# Shaping a minibinder against the phosphohistidine phosphatase SixA

The site poses a problem of mixed chemistry. Much of it is loop, where nonpolar side chains lie among charged ones and exposed backbone groups. A helical binder has to cover the greasy parts without stripping water from polar groups it cannot pair with.

The target is SixA from Paraferrimonas, possibly just one domain of the protein: MSLFLMRHGDASFNASTDEERTLSETGIRQVNAMGCWLSTQAERFDLVCVSPYLRAQQTWQKLNQSINHQGTVHILDELRPNASADDTADLISAMIELHQSRHTLVVSHMPLLGYLCSELLPGTEPKLFATAAIAKIDKKHDGMMLKMQLPKPSPD

The starting binder has 67 residues: SAEREIENVAAELLAAKGDRERRRELFRKFAAKRGTSERPADSFLKQAKTLEQAKQVVESFLGLPPR

In silico complex, binder last:
Amino acid sequence: MSLFLMRHGDASFNASTDEERTLSETGIRQVNAMGCWLSTQAERFDLVCVSPYLRAQQTWQKLNQSINHQGTVHILDELRPNASADDTADLISAMIELHQSRHTLVVSHMPLLGYLCSELLPGTEPKLFATAAIAKIDKKHDGMMLKMQLPKPSPD
Amino acid sequence: SAEREIENVAAELLAAKGDRERRRELFRKFAAKRGTSERPADSFLKQAKTLEQAKQVVESFLGLPPR
């Protein structure tokens, strides 16, 4: 079982409300690169969960050009930036079990994703996500591993 | 602009490297100005070793100003 936690791509601040912020040109390039990478990590995704916020929806739309997901996309209020990490961890874990998902994709925001890593991997400090970064969590027979993938070489 | 303010706060966070209380105070002032009460975990602040990472911390806790 692999769980992919993705922060939306870079987003413009030229918006009336936070919910209406859209991907920037940089964000689109970031997400396109990550879509290609995701295609090498899984043949398909059995469970896809996305925040209702526009920048997360656009992130998913761009990813799907590479992933070509044909199933349901679950739009979850529990993936909003300030949602409860404890409740969201319980929800995502339950959905993974219910769907018997081998490859799960979650598109969401900071700070939720950082805290979500700690909830899903007890003893792990909250993780800082760059935009479009993906934390890949693999469940193995003797534990769970987390590895962060960035959209391109060094952001510096 | 929001981008400029984020960059300025991020630069101040980096300049306060090694001063945990200073970094927390700087972020607290920025969060209050932006109308958010959320305070970053220490691990976020410790992970911010470059300007880009510091900008990610600031952006992560940015709430939009009230309309």
């Amino acid at each position: 079982m692999s769980l992919f936690l993705m922060r939306h791509g870079d987003a413009s601040f030229n918006a009336s409300t936070d919910e209406e912020r859209t991907l920037s040109e940089t964000g689109i390039r970031q997400v396109n690169a990550m879509g290609c990478w995701l295609s090498t990590q899984a043949e398909r995704f059995d469970l896809v969960c996305v925040s209702p916020y526009l920048r997360a929806q656009q992130t998913w739309q761009k990813l799907n050009q590479s992933i070509n997901h044909q199933g349901t996309v679950h739009i979850l209020d529990e993936l909003r930036p300030n949602a409860s990490a404890d409740d969201t961890a319980d929800l995502i874990s339950a959905m993974i079990e219910l769907h018997q998902s081998r490859h799960t994709l979650v598109v969401s925001h900071m700070p939720l994703l950082g805290y979500l890593c700690s909830e899903l991997l007890p003893g792990t400090e909250p993780k800082l996500f760059a935009t479009a970064a993906i934390a890949k969590i693999d469940k193995k027979h003797d534990g769970m591993m987390l590895k962060m993938q960035l959209p391109k070489p060094s952001p510096d | 602009s929001a981008e400029r303010e984020i960059e300025n706060v991020a630069a101040e966070l980096l300049a306060a490297k090694g001063d945990r209380e200073r970094r927390r105070e700087l972020f607290r002032k920025f969060a209050a100005k932006r109308g958010t009460s959320e305070r970053p975990a220490d691990s976020f602040l410790k992970q911010a070793k470059t300007l880009e990472q510091a900008k990610q911390v600031v952006e992560s806790f940015l709430g939009l100003p009230p309309r």

All structures and binding effects described here are computed, not measured.

At the outset, binder helix 1 rests A2, E3 and I6 on target F13. Helix 3 sets F44 among target M110, G114, Y115 and P126 to L128, and helix 4 runs past target R7, F13, M110, P111 and L128. In each round, a script mutates the best design so far, which we call the working design. Mutations always refer to the binder.

## Round 1: P40G+S43P

With P40G+S43P, the binder is predicted to bind the target better. Binder P40, in the loop before helix 3, only grazes target Y115, whereas glycine makes a backbone hydrogen bond to it. Binder S43 lies against target E125 and hydrogen-bonds to the P126 backbone; proline trades this for packing on Y115 and P126. Binder F44 also gains contact with target P111.

Plausibly the loop is freed while proline steadies the start of the helix, though we cannot divide the credit. Both mutations enter the working design.

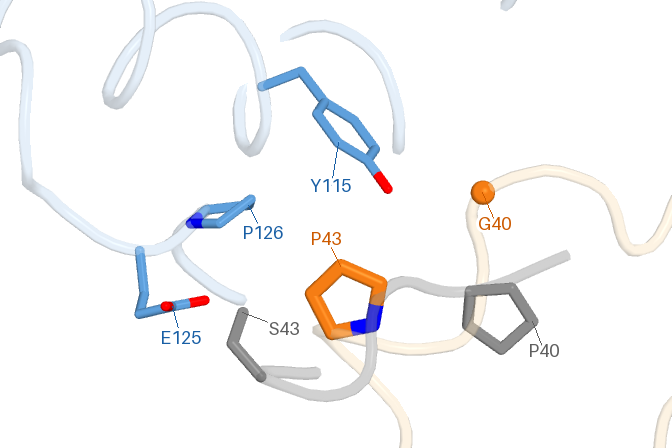
P40G and S43P near target Y115, E125 and P126, with old side chains gray, new ones orange and target residues blue. Throughout, dashed lines are the polar contacts of just the one model drawn; some don't hold up in repeat predictions, and the text doesn't count them.

## Round 2: L62Y

The L62Y variant is a keeper, predicted to bind better. This helix 4 position packs on target F13 before and after. The partner is unchanged, so the explanation is an inference: an aromatic ring may cover phenylalanine more fully than leucine does. Y62 is carried forward.

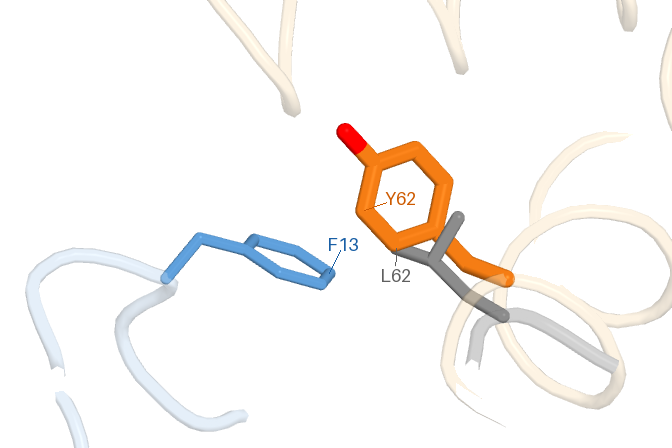
L62Y beside target F13.

## Round 3: R39Y+Q47A+F61K

The predicted grip of R39Y+Q47A+F61K loosens sharply, and the complex cannot be placed with confidence. Binder R39, in a loop, has no steady contact to lose. Q47, on helix 3, hydrogen-bonds to the backbone of target P126 and L128, which alanine cannot do. F61, on helix 4, packs on target P111, where lysine would bring a charge to a nonpolar contact. Either change could be costly, and the working design stays as it is.

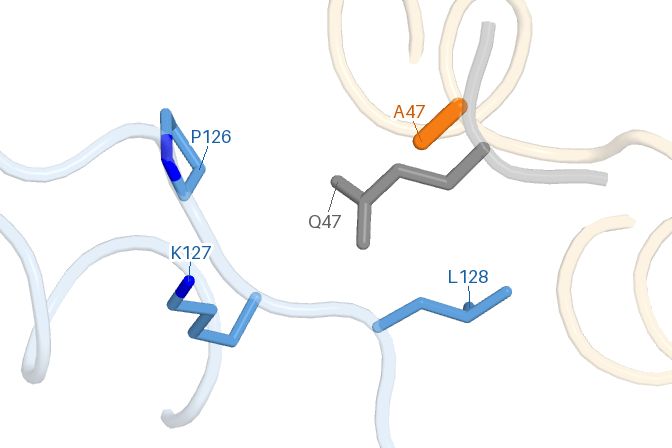
Q47A with target P126, K127 and L128.

## Round 4: E3D+S60M

Carrying E3D+S60M, the modelled complex appears less stable than that of the working design. On helix 1, the shorter aspartate hardly reaches target F13, on which E3 packs. On helix 4, methionine extends the S60 contact with target M110 to P111, but binder F61 and L64 both lose P111. The larger side chain seems to displace its own neighbours, although the thinner contact at F13 may also count.

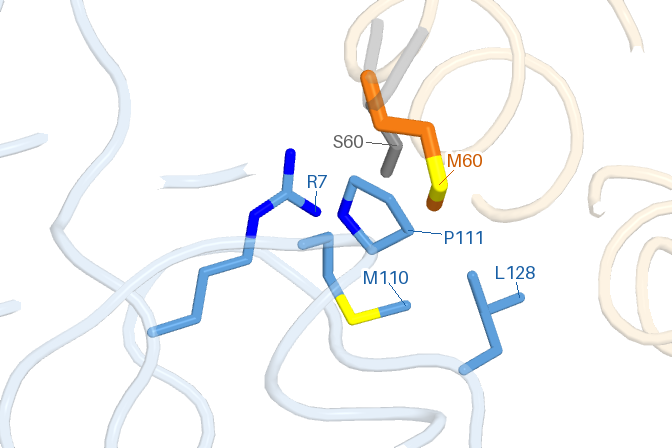
S60M among target R7, M110, P111 and L128.

## Round 5: A2L+R39H+A41L

If A2L+R39H+A41L is introduced, the binder is expected to bind worse. Leucine at binder position 2 packs on target F13 as alanine does, and position 39 remains without a steady partner. At the start of helix 3, L41 gives up the faint contact A41 has with target Y115. These small differences do not really explain the loss.

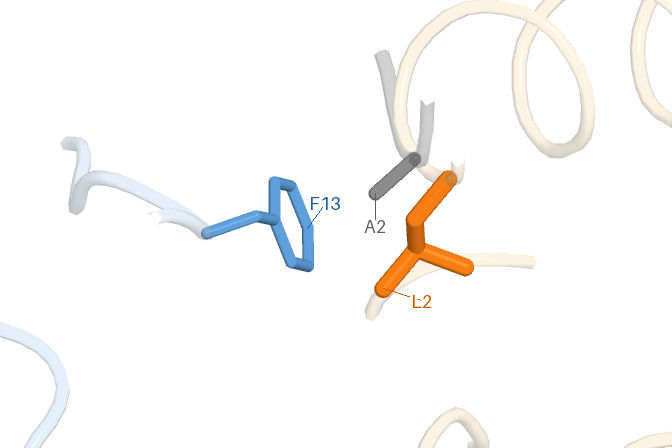
A2L beside target F13.

## Round 6: P43V+F44W+F61Y

The P43V+F44W+F61Y variant is dropped, with weaker predicted binding. Binder V43 still packs on target P126, and W44 meets the same residues as F44, so the pocket can hold an indole, if perhaps not comfortably. The visible change is that binder Y61 only brushes target P111, where F61 packs. Losing proline at the start of helix 3 might matter too.

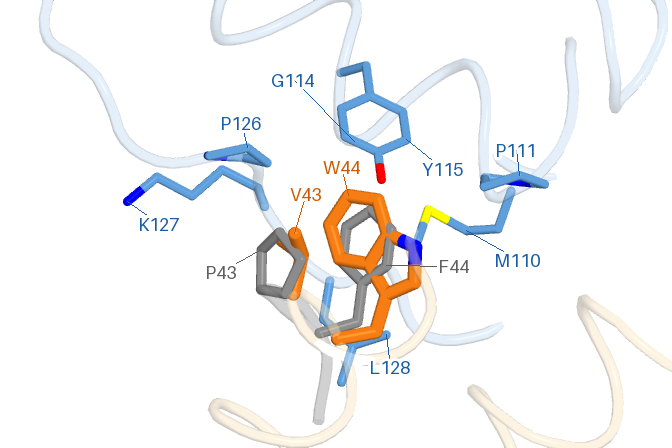
F44W and P43V against target M110, P111, G114, Y115 and P126 to L128.

## Round 7: I6V+P43Q+F61R

With I6V+P43Q+F61R, the computed grip is far looser, and no reliable arrangement of the complex emerges. We can reason only from the old contacts: binder I6 on target F13, P43 on P126 and F61 on P111. The first is shortened and the others become polar or charged. As in round 3, a positive charge at binder position 61 accompanies a large loss, but again it does not come alone.

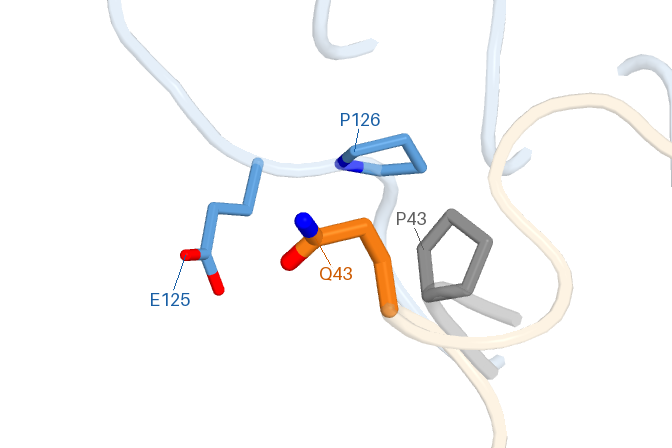
P43Q near target E125 and P126.

## Round 8: F44L+S60V+L64F

Carrying F44L+S60V+L64F, the predicted complex appears much less stable. Binder L44 keeps target M110, P126 and L128 but loses P111, G114, Y115 and K127, suggesting an underfilled pocket. V60 reaches target P111 while binder F61 loses it, echoing S60M. In the binder's tail, F64 keeps target P111 and exchanges P81 for N82.

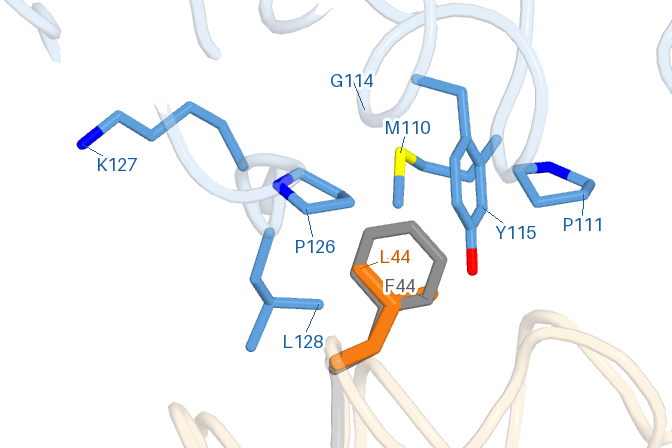
F44L with target M110, P111, G114, Y115 and P126 to L128.

## Round 9: E3R+S60A

Given E3R+S60A, the binder is predicted to bind about equally well. Binder R3 keeps the packing on target F13 and adds a salt bridge to D10 and a hydrogen bond to the A11 backbone. A60 packs on target M110 as serine does, so the hydroxyl looks dispensable. The new polar bonds may only repay the cost of shedding water, or the mutations may offset each other. Neither is kept.

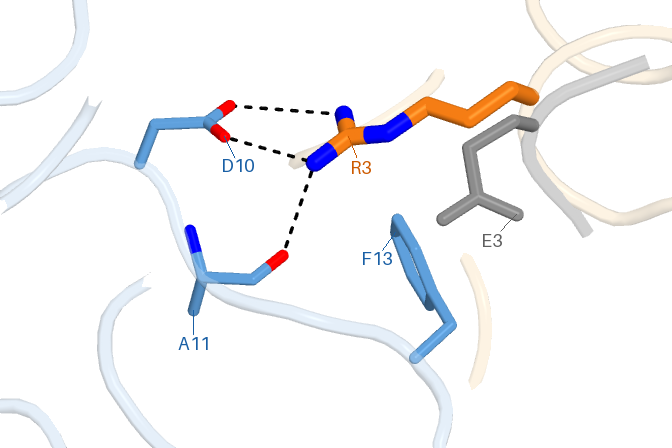
E3R with target D10, A11 and F13.

## Round 10: G40Q+Q56N+E59I

The G40Q+Q56N+E59I variant is set aside, as it is expected to bind worse. Binder Q40 retains the backbone hydrogen bond to target Y115, so that bond does not require glycine.

The visible losses are on helix 4. Q56 hydrogen-bonds to target R7 and the T131 backbone and packs on A130; asparagine, one methylene shorter, makes only glancing contacts. I59 still packs on target F13 and removes an acid from beside D10, but forfeits the salt bridges E59 makes with target R7 and R21. Leaving R7 without these partners is a likely cost.

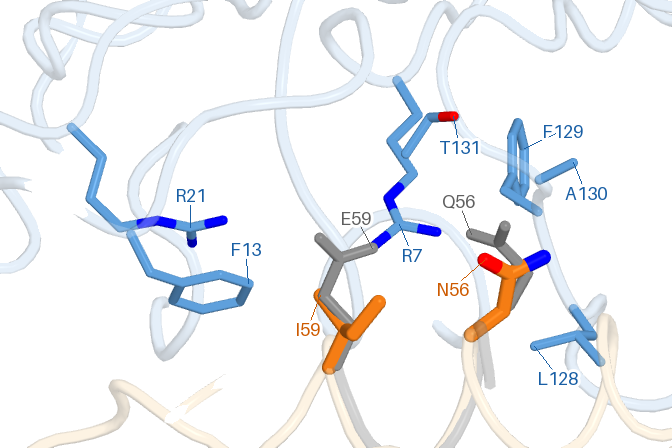
Q56N and E59I with target R7, F13, R21 and L128 to T131.

## Round 11: R20Q

The predicted grip of the R20Q variant neither tightens nor loosens appreciably. This position on binder helix 2 has no steady target contact with either side chain, and its charge seems to matter little. The working design retains arginine.

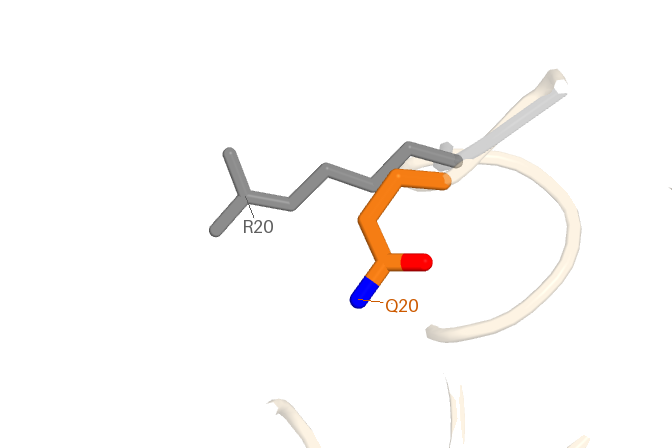
R20Q, with no target residue near enough to be drawn.

## Round 12: E3K+F61L

With E3K+F61L, the modelled complex appears far less stable than the working design's. Binder K3 loses target F13 and finds no steady replacement, unlike arginine in round 9. L61 scarcely reaches target P111. Since leucine is nonpolar, the result hints that position 61 needs the size and shape of a ring as well, though the loss at position 3 clouds that reading.

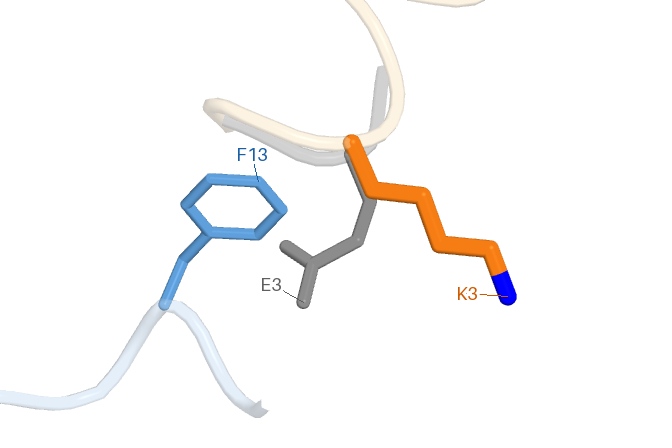
E3K near target F13.

## Round 13: E3R+S60Y+G63A

If we make E3R+S60Y+G63A, predicted binding is weaker. Binder R3 repeats its round 9 contacts, which turns suspicion to the other mutations. A63, just past helix 4, only skims target D18 and R21, much as glycine skims D18. Y60 packs on target M110 and P111, while binder F61 loses P111 and L64 loses both P81 and P111. Methionine, valine and tyrosine at position 60 all show this apparent crowding of F61; alanine does not.

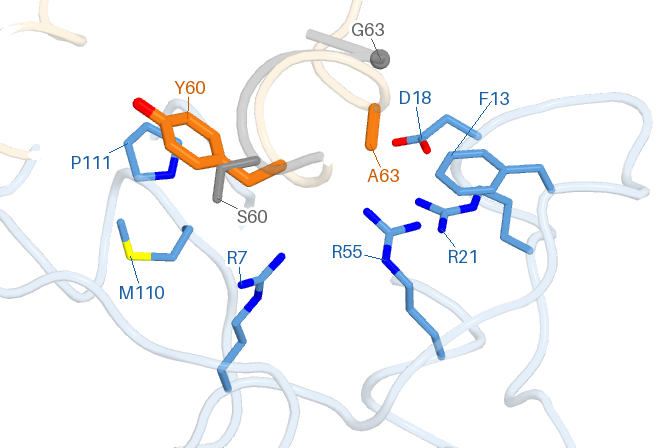
S60Y and G63A with target R7, F13, D18, R21, R55, M110 and P111.

## Round 14: P65K

The P65K variant brings no clear gain or loss in predicted binding. Proline in the binder's tail has only a slight contact with target N82. Lysine makes a backbone hydrogen bond to N82 and a salt bridge with target E19. Exposed bonds on a mobile tail may earn no more than they cost in hydration and freedom. The working design is unchanged.

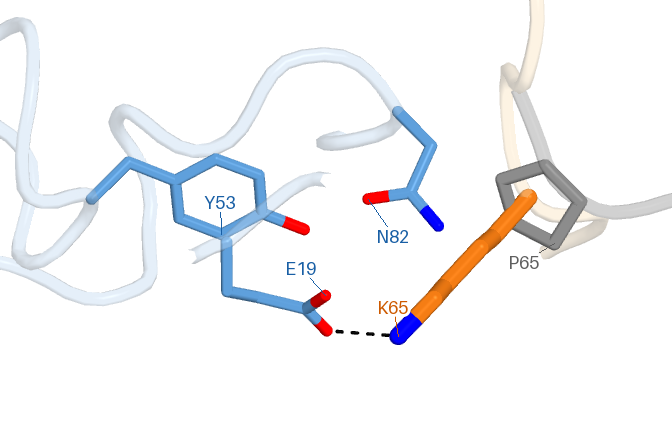
P65K with target E19, Y53 and N82.

## Round 15: F44V+Q47W+E59Y

The computed grip of F44V+Q47W+E59Y loosens greatly, leaving no trustworthy model of the complex. Valine is much smaller than the ring binder F44 puts into the pocket. Tryptophan lacks the amide with which Q47 engages the backbone of target P126 and L128, and tyrosine cannot replace the salt bridges from E59 to target R7 and R21. Any of these could contribute.

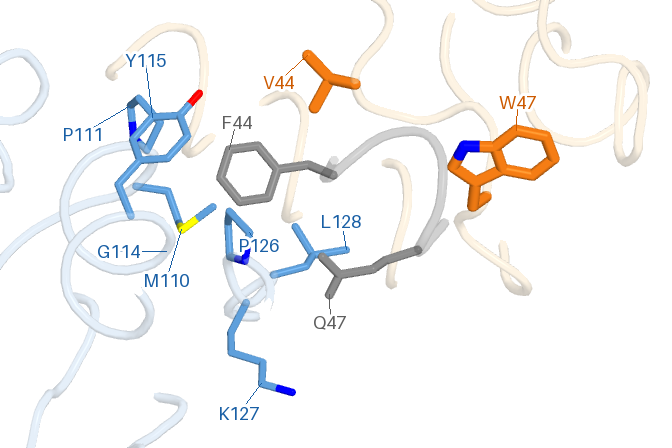
F44V and Q47W laid onto the working design's pose, with target M110, P111, G114, Y115 and P126 to L128.

## Round 16: F44M+F61Y

Carrying F44M+F61Y, the complex is predicted to be less stable. Binder M44 covers much of the pocket but loses target P111 and L128, and binder Q47 loses both its hydrogen bond and its packing with L128. Y61 does pack on target P111 this time. The visible damage therefore centres on helix 3, where a rigid ring may help hold Q47 in register, although tyrosine is not cleared.

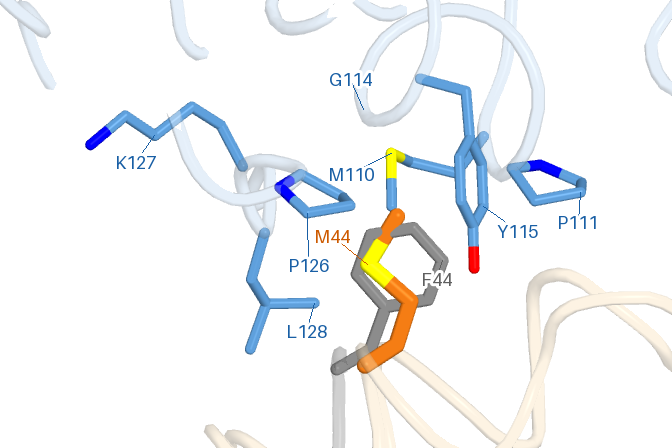
F44M with target M110, P111, G114, Y115 and P126 to L128.

## Round 17: F44V+Q47Y+V57I

With F44V+Q47Y+V57I, the binder is expected to bind far worse. Of all the target residues around binder F44, valine retains only P126. Y47 still packs on target K127 and L128 and hydrogen-bonds to the P126 backbone, but loses the bond to L128. On helix 4, I57 packs on target L128 just as valine does. The nearly empty pocket is the most conspicuous change and the likeliest cause.

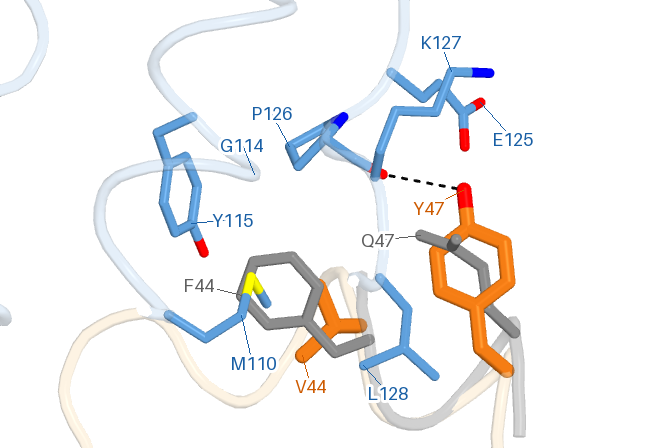
F44V and Q47Y with target M110, G114, Y115 and E125 to L128.

## Round 18: K17L+E21A+P65K

The K17L+E21A+P65K variant is a keeper, with better predicted binding. Binder K65 again makes its salt bridge with target E19 and its backbone bond to N82. Binder positions 17, in a loop, and 21, on helix 2, have no steady target contact before or after.

Because P65K alone makes little difference, the gain seems to need at least one of the other mutations, and the contacts do not explain it. Alanine might stabilize helix 2, but that is conjecture. All three join the working design.

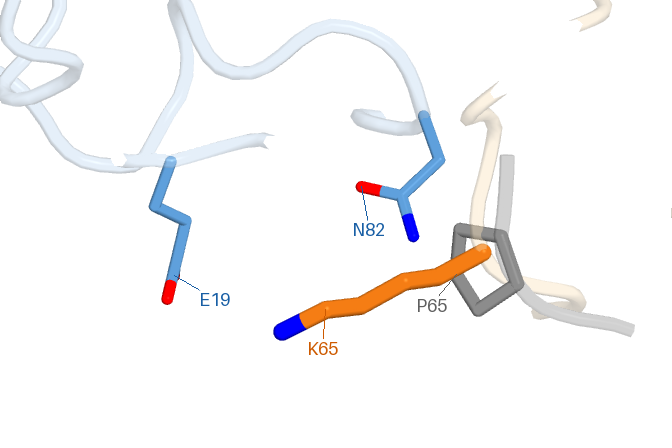
P65K with target E19 and N82.

## Round 19: F44T+Q53W

The predicted grip of F44T+Q53W is much looser, and the binder's placement becomes uncertain. Threonine puts a small, polar side chain where binder F44 fills a largely nonpolar pocket. On helix 4, Q53 packs on target L128, and tryptophan might crowd that spot. The loss fits the other small replacements of F44, but Q53W may share the blame. Neither mutation is kept.

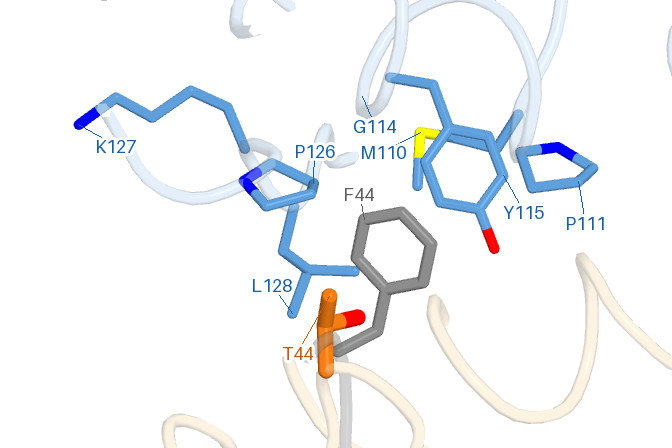
F44T laid onto the working design's pose, with target M110, P111, G114, Y115 and P126 to L128.

## The final design

The best design is that of round 18, carrying K17L+E21A+P40G+S43P+L62Y+P65K. It is predicted to bind far better than the starting binder, and its modelled interface is confident.

Its sequence is: SAEREIENVAAELLAALGDRARRRELFRKFAAKRGTSERGADPFLKQAKTLEQAKQVVESFYGLKPR

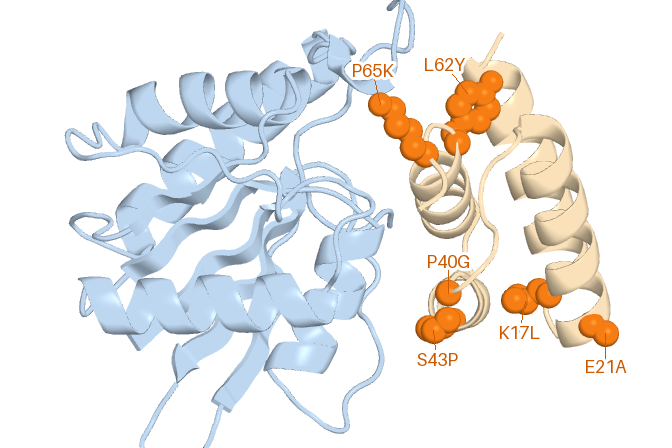
The whole final complex, with the target pale blue, the binder pale orange and side chains that differ from the start as orange spheres.

## What this target wants

The predictions favor phenylalanine at binder position 44, in the pocket formed by target M110, P111, G114, Y115 and P126 to L128, and at position 61, against target P111. Every variant replacing either fares worse, although always with other mutations present. Small side chains at 44 and positive charges at 61 accompany large predicted losses and are best avoided. Binder position 60 should stay small, serine or alanine, leaving F61 and L64 room to reach the target.

Target F13 is covered by binder helices 1 and 4, and tyrosine at binder position 62 is the one improvement isolated by a single mutation. Glycine at 40 and proline at 43 are favored as a pair, beside target Y115 and P126.

The favored polar residues combine the right reach with the right partner: binder Q47 for the backbone of target P126 and L128, Q56 for target R7 and the T131 backbone, and E59 for target R7. Shortening them or swapping them for nonpolar or aromatic groups accompanies weaker predicted binding. Extra salt bridges at the rim, to target D10 or E19, show no clear benefit, so the predictions give priority to preserving the aromatic packing and these polar anchors.